The target is the bacterial S23 ribosomal protein.

Target sequence: MSLIKYHKDLIVYQKAFDSAMQIYFLSKSFPIEERYSLTDQIRRSSRSVCGNISEAWRKRRYEKLFINKLIDSEGEAAETQNWLDFSLACNYIDKEIYNELYLKYDEILAMLVKMSKDSGKWTFSNTQ

Starting minibinder sequence: MTAEELAQEIKEEYGLTEEEKEEVKASYLKTFEKYMSQGKEAKAIFESFKIAQAAKRKLGIKPQ

Here is the predicted structure of the unmutated complex.
């Protein structure tokens, strides 16, 4: 078990980062007319999952702030699944790609919920 | 997207040894051309990038 010093040491961060990169490359195939709409939105939301985890990590000395940022990250993960729904409905991706990415975000959501519920394990308030 | 464009973008994102880069590159380009020949560009890009990403994890290289 490695020491966790930075947000990038968190498994949930690594999974979210890997999934966001998969979406980045995948969305290069989306039609140009989506550049400032669906493509922009799915890239923004998938990256924001990571951004909110990194903020949560740096703010963890305050349990309420830690939980709030993790909940924001959950919202962005769900929003990414929303854009995956549209990507499938518009036939930009097939069902196999859709299912794989959707389940990756289900896993990320579950990990974020667990971190929020177990927040005391992560905050500095236990160092006294 | 062309095979050359994909390879250049993956090269810029991931550091591998020169030997491993060529072996990994051959693998994901084979996958890319397979799906492109079927007219499946989204699948070509997605599966090819996953091959490069998996190779990076096998080497223990983490994102910055």

Every structure here is computed, and every statement about binding is a prediction drawn from a modeled interface rather than a measurement.

## Candidate 1: R57K

With R57K, the binder is predicted to bind about as tightly as before. Arginine and lysine at this helix 3 position both form a salt bridge with target Asp18, suggesting that either positive group serves. The starting sequence remains the working design.

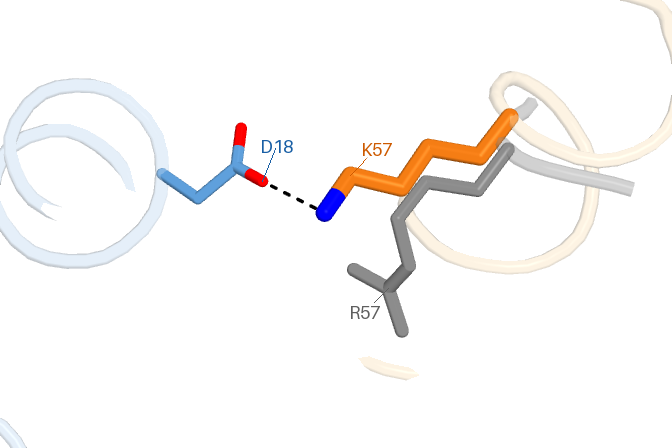
R57K beside target Asp18, with the old side chain gray, the new one orange and target residues blue, as in all close-ups. Each close-up shows one of several predicted models, with close polar atoms joined by dashes; the text counts only contacts that most of the models share.

## Candidate 2: L6A, I10R, F49Y

Combining L6A, I10R and F49Y makes predicted binding far weaker. In the working design, Ile10 of helix 1 rests against target Phe25, Leu6 grazes the same ring, and Phe49 of helix 3 meets target Met21, Gln22 and Phe25. The candidate cannot be placed reliably. Shrinking one side chain and adding charge and polarity may disrupt this hydrophobic cluster, though no single replacement can be blamed.

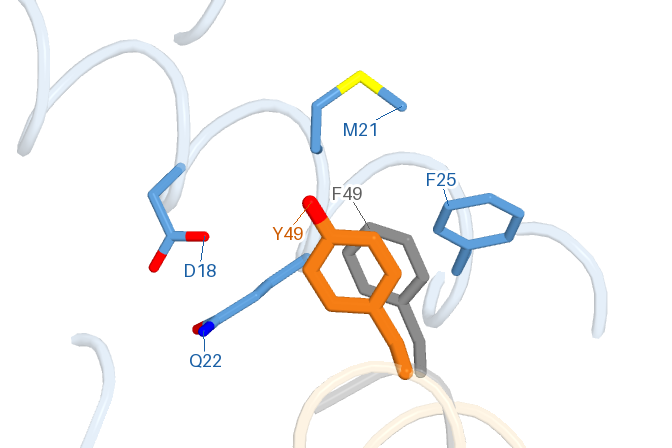
F49Y with target Asp18, Met21, Gln22 and Phe25.

## Candidate 3: K30P

The K30P candidate is predicted to bind far more weakly, and its position on the target is uncertain. Binder Lys30 makes no steady target contact, so the cause is probably structural: proline lacks a backbone amide hydrogen and could break helix 2.

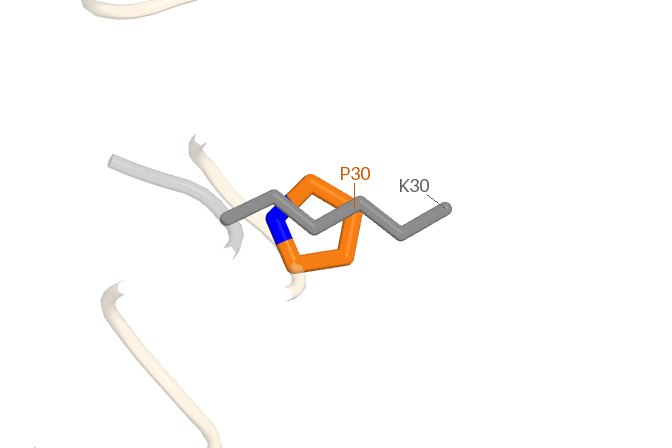
K30P laid onto the earlier design's pose, with no target residue close enough to draw.

## Candidate 4: F49W

Far weaker binding is also predicted for F49W. Binder Phe49 fits against target Met21, Gln22 and Phe25, whereas tryptophan yields no dependable complex. Both are aromatic, so the site may simply lack room for the larger ring system.

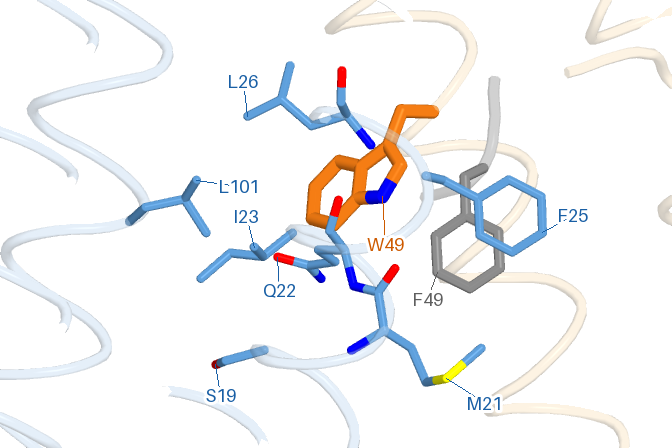
F49W laid onto the earlier pose, with target Ser19, Met21, Gln22, Ile23, Phe25, Leu26 and Leu101.

## Candidate 5: E9F

The replacement E9F gives a binder predicted to bind much more weakly. Glu9, in helix 1, lies against target Phe25 and Lys28 and forms a salt bridge with the lysine. With phenylalanine, no clear binding mode emerges. The bulky ring may be hard to accommodate, and this result alone does not show that the salt bridge is needed.

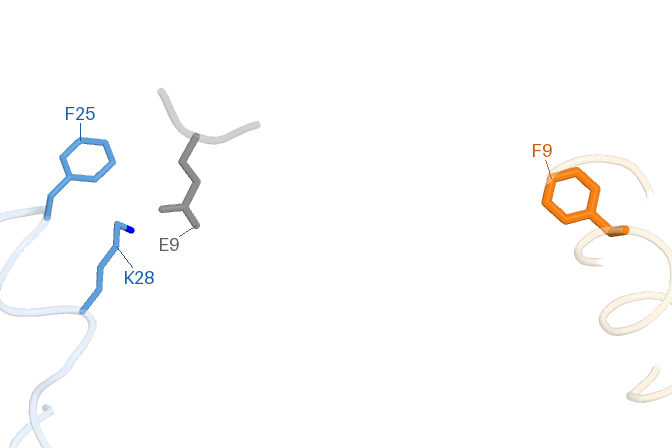
E9F laid onto the earlier pose, beside target Phe25 and Lys28.

## Candidate 6: K50T

Predicted binding weakens sharply with K50T. From helix 3, binder Lys50 lies along target Gln22 and Glu100 and pairs with the glutamate's charge. The candidate has no trustworthy placement, plausibly because threonine is short, neutral and less suited to a helix.

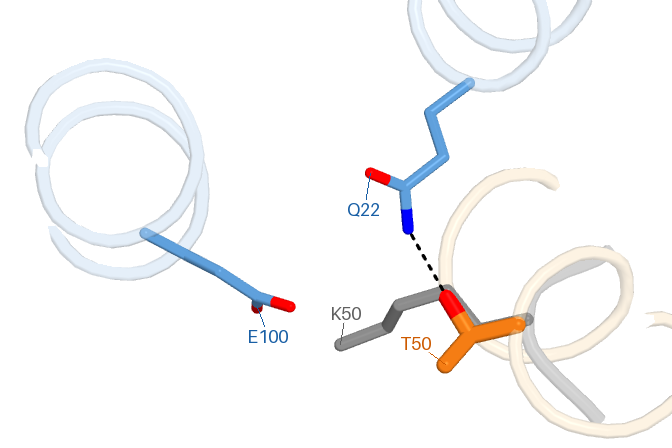
K50T with target Gln22 and Glu100.

## Candidate 7: I10F, A42P, P63R

Together, I10F, A42P and P63R are predicted to make the design bind far more weakly. Originally, binder Ile10 contacts target Phe25, loop residue Pro63 contacts target Phe17, and Ala42 brushes target Leu26, Ser29, Tyr92 and Ile97. The new contacts cannot be assigned. Proline could disturb helix 3, but the larger ring at 10 or the charge at 63 might also be responsible.

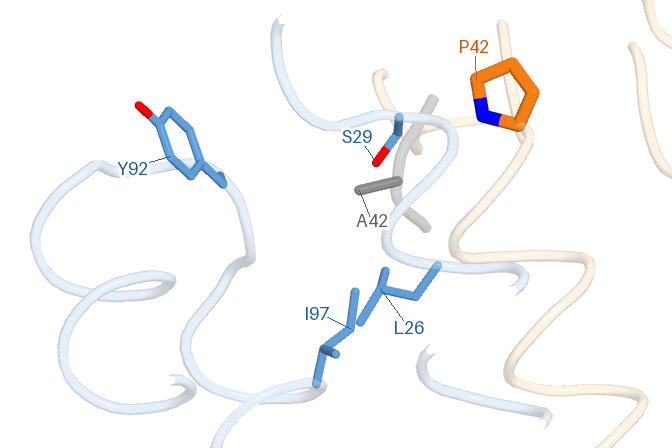
A42P laid onto the earlier pose, with target Leu26, Ser29, Tyr92 and Ile97.

## Candidate 8: A42L, F46H, Q64R

A candidate carrying A42L, F46H and Q64R is predicted to bind far more weakly, with no settled orientation. In the working design, Phe46 of helix 3 nestles among target Gln22, Leu26, Ile97, Glu100 and Leu101, while terminal Gln64 only skims target Lys8. Histidine may be too polar for that largely hydrophobic patch, and leucine at 42 may crowd it, but the effects are not separated.

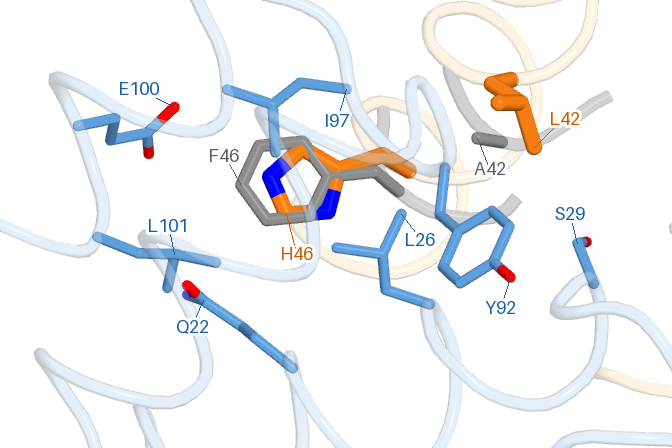
F46H and A42L with target Gln22, Leu26, Ser29, Tyr92, Ile97, Glu100 and Leu101.

## Candidate 9: R57L

For R57L, the prediction is much weaker binding. Leucine cannot reproduce the salt bridge from binder Arg57 to target Asp18, and the modeled complex becomes unreliable. Since lysine is tolerated here, positive charge is probably what matters.

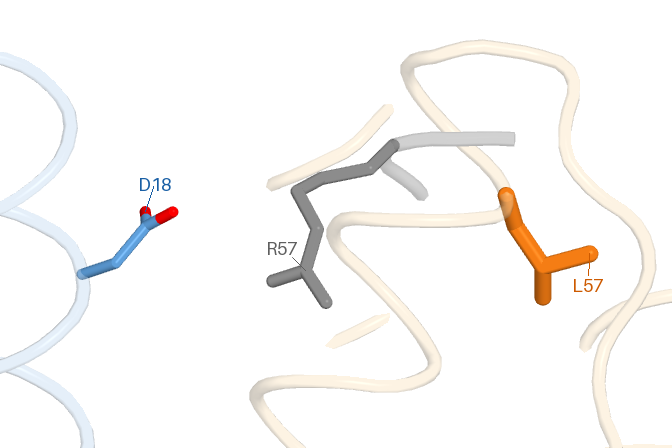
R57L laid onto the earlier pose, beside target Asp18.

## Candidate 10: E41I

E41I leaves the binder predicted to bind far more weakly. Glu41, in helix 3, sits against target Ser29, and the isoleucine variant cannot be positioned with confidence. That modest contact does not readily explain so large a loss.

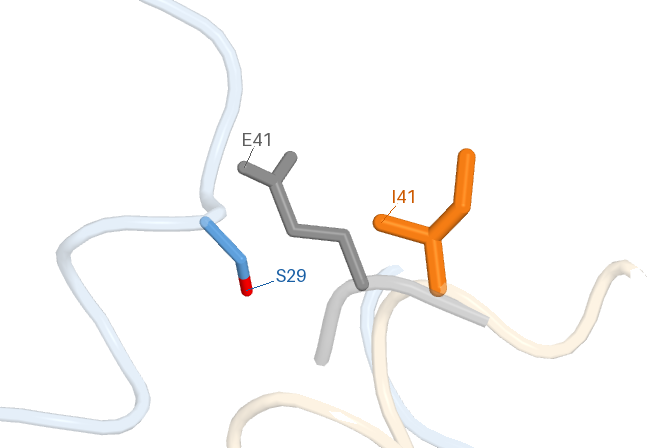
E41I laid onto the earlier pose, beside target Ser29.

## Candidate 11: E9P

With E9P, binding is again predicted to be far weaker. Proline loses the salt bridge to target Lys28 and only grazes target Phe25. Binder Ile10 also stops packing against that ring, and at target Gln22, packing by binder Lys50 gives way to packing by Gln53. These wider changes suggest that proline distorts helix 1.

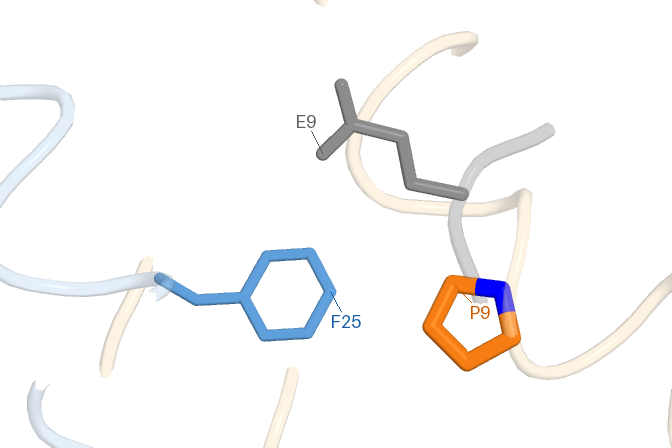
E9P beside target Phe25, with the old binder laid onto the new pose.

## Candidate 12: E9A, A55L, R57K

The combination of E9A, A55L and R57K is predicted to bind more tightly, and it becomes the working design. Binder Ala9 only lightly touches target Phe25 and Lys28, Lys57 keeps the salt bridge to target Asp18, and position 55 in helix 3 has no steady target contact before or after.

These contacts do not explain the gain. R57K alone changes little, so alanine or leucine may help by stabilizing the binder's helices, although neither is tested alone. The Glu9 salt bridge appears dispensable here, which suggests that phenylalanine and proline fare poorly at 9 because of bulk and backbone strain, respectively.

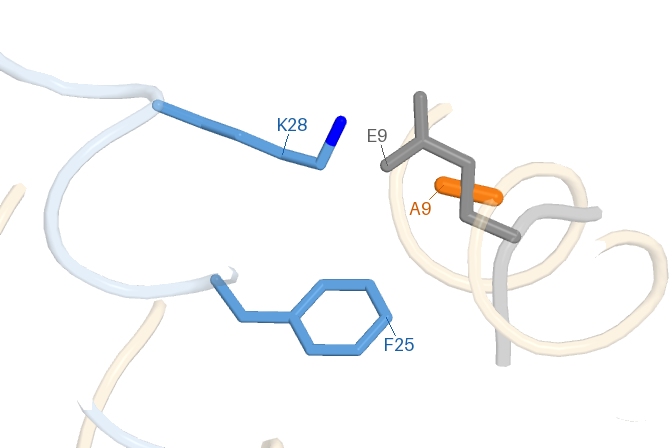
E9A with target Phe25 and Lys28.

## Candidate 13: F46V

Introducing F46V into the new working design greatly weakens predicted binding. The ring of binder Phe46 reaches target Leu26, Ile97 and Leu101, among others, while valine gives no convincing complex. Hydrophobicity alone seems insufficient without phenylalanine's size and shape.

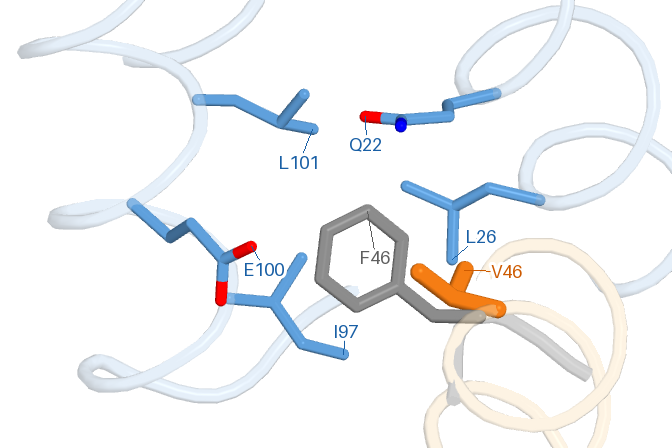
F46V laid onto the earlier pose, with target Gln22, Leu26, Ile97, Glu100 and Leu101.

## Candidate 14: K58E

K58E leaves predicted binding essentially unchanged and is not carried forward. Neither side chain at this helix 3 position steadily touches the target, which probably explains why charge reversal is tolerated. Elsewhere, binder Ala9 gains packing against target Phe25, while binder Tyr14 loses it against target Met21.

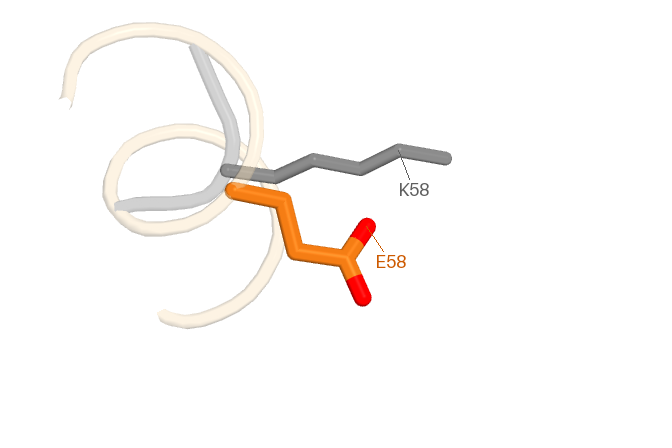
K58E, with no target residue close enough to draw.

## Candidate 15: K57F

The K57F candidate is predicted to bind far more weakly. The salt bridge to target Asp18 disappears, and phenylalanine finds no steady partner. Binder Glu13 exchanges a hydrogen bond to target Tyr24 for packing against target Met21, and binder Pro63 loses its packing against target Phe17. As with leucine, a hydrophobic group seems a poor substitute for the charge.

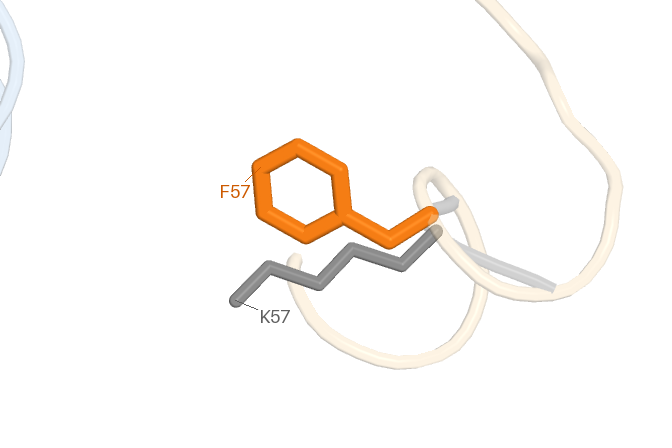
K57F with the old binder laid onto the new pose and no target residue close enough to draw.

## Candidate 16: K56L

With K56L, the binder is predicted to bind more tightly, and the replacement joins the working design. Neither lysine nor leucine at this helix 3 position makes steady target contact, and binder Phe46 even stops packing against target Gln22. The contacts therefore leave the gain unexplained; one possibility is that leucine steadies the binder's own fold.

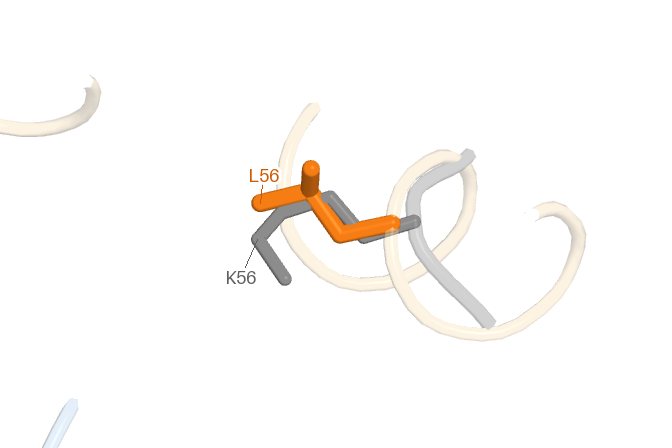
K56L, with no target residue near enough to draw.

## Candidate 17: K43V, F46Y, P63Y

Much weaker binding is predicted when K43V, F46Y and P63Y are combined. In the working design, Lys43 of helix 3 forms a salt bridge with target Glu96 and leans on target Ile97, Phe46 covers the adjoining hydrophobic patch, and Pro63 meets target Phe17 and Met21. The candidate's arrangement is uncertain. The lost charge, added hydroxyl or altered loop could each contribute.

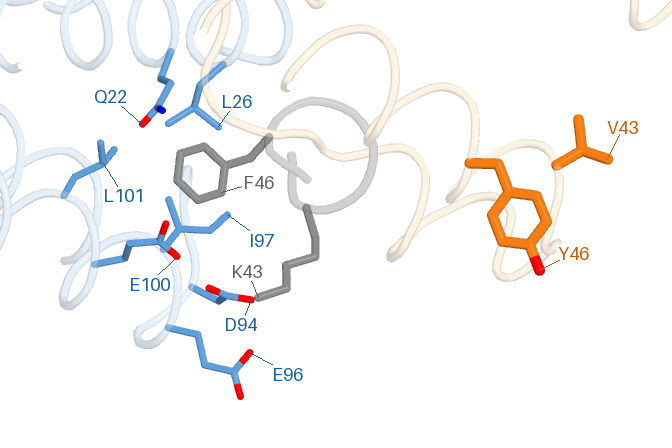
F46Y and K43V laid onto the earlier pose, with target Gln22, Leu26, Asp94, Glu96, Ile97, Glu100 and Leu101.

## Candidate 18: A9V, F46V, F49D

A binder with A9V, F46V and F49D is predicted to bind far more weakly, and no reliable interface emerges. F46V already causes a large loss alone. Aspartate at 49 probably adds to it by putting a charge where a ring meets target Met21 and Phe25. The effect of valine at the lightly contacting position 9 cannot be isolated.

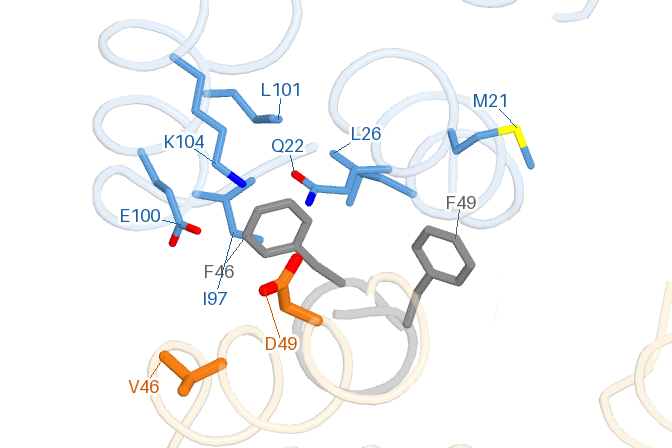
F49D and F46V laid onto the earlier pose, with target Met21, Gln22, Leu26, Ile97, Glu100, Leu101 and Lys104.

## What the predictions favor

Candidate 16 ranks highest in the series. It carries E9A, A55L, K56L and R57K and is predicted to bind far more tightly than the starting design.

Final sequence: MTAEELAQAIKEEYGLTEEEKEEVKASYLKTFEKYMSQGKEAKAIFESFKIAQALLKKLGIKPQ

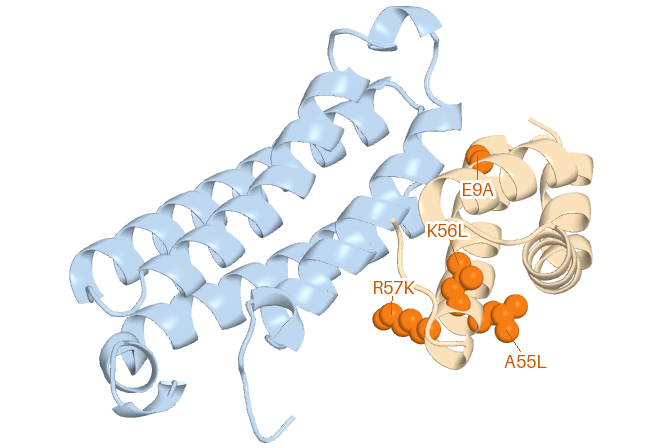
The whole final complex, with the target pale blue, the binder pale orange and side chains that differ from the start as orange spheres.

The predictions favor an interface carried mainly by binder helix 3, with phenylalanine at 46 against target Leu26, Ile97 and Leu101, and at 49 against target Met21, Gln22 and Phe25. Hydrophobic binder residues Leu6, Ile10 and Ile45 also gather around target Phe25, while binder Pro63 covers target Phe17 and Met21.

Around this core, positive side chains at binder positions 43, 50 and 57 pair with target Glu96, Glu100 and Asp18, respectively. The evidence is clearest at 57, where lysine or arginine serves. Binder Gln53 adds hydrogen bonds to target Gln22 and the backbone of Asp18, and binder Glu13 to target Tyr24.

The predictions also favor keeping binder Glu41, placing leucine at 56, and combining alanine at 9 with leucine at 55. They argue against introducing proline into the helices, putting a bulky ring at 9, shrinking Phe46, enlarging Phe49, or removing the positive charge at 50 or 57.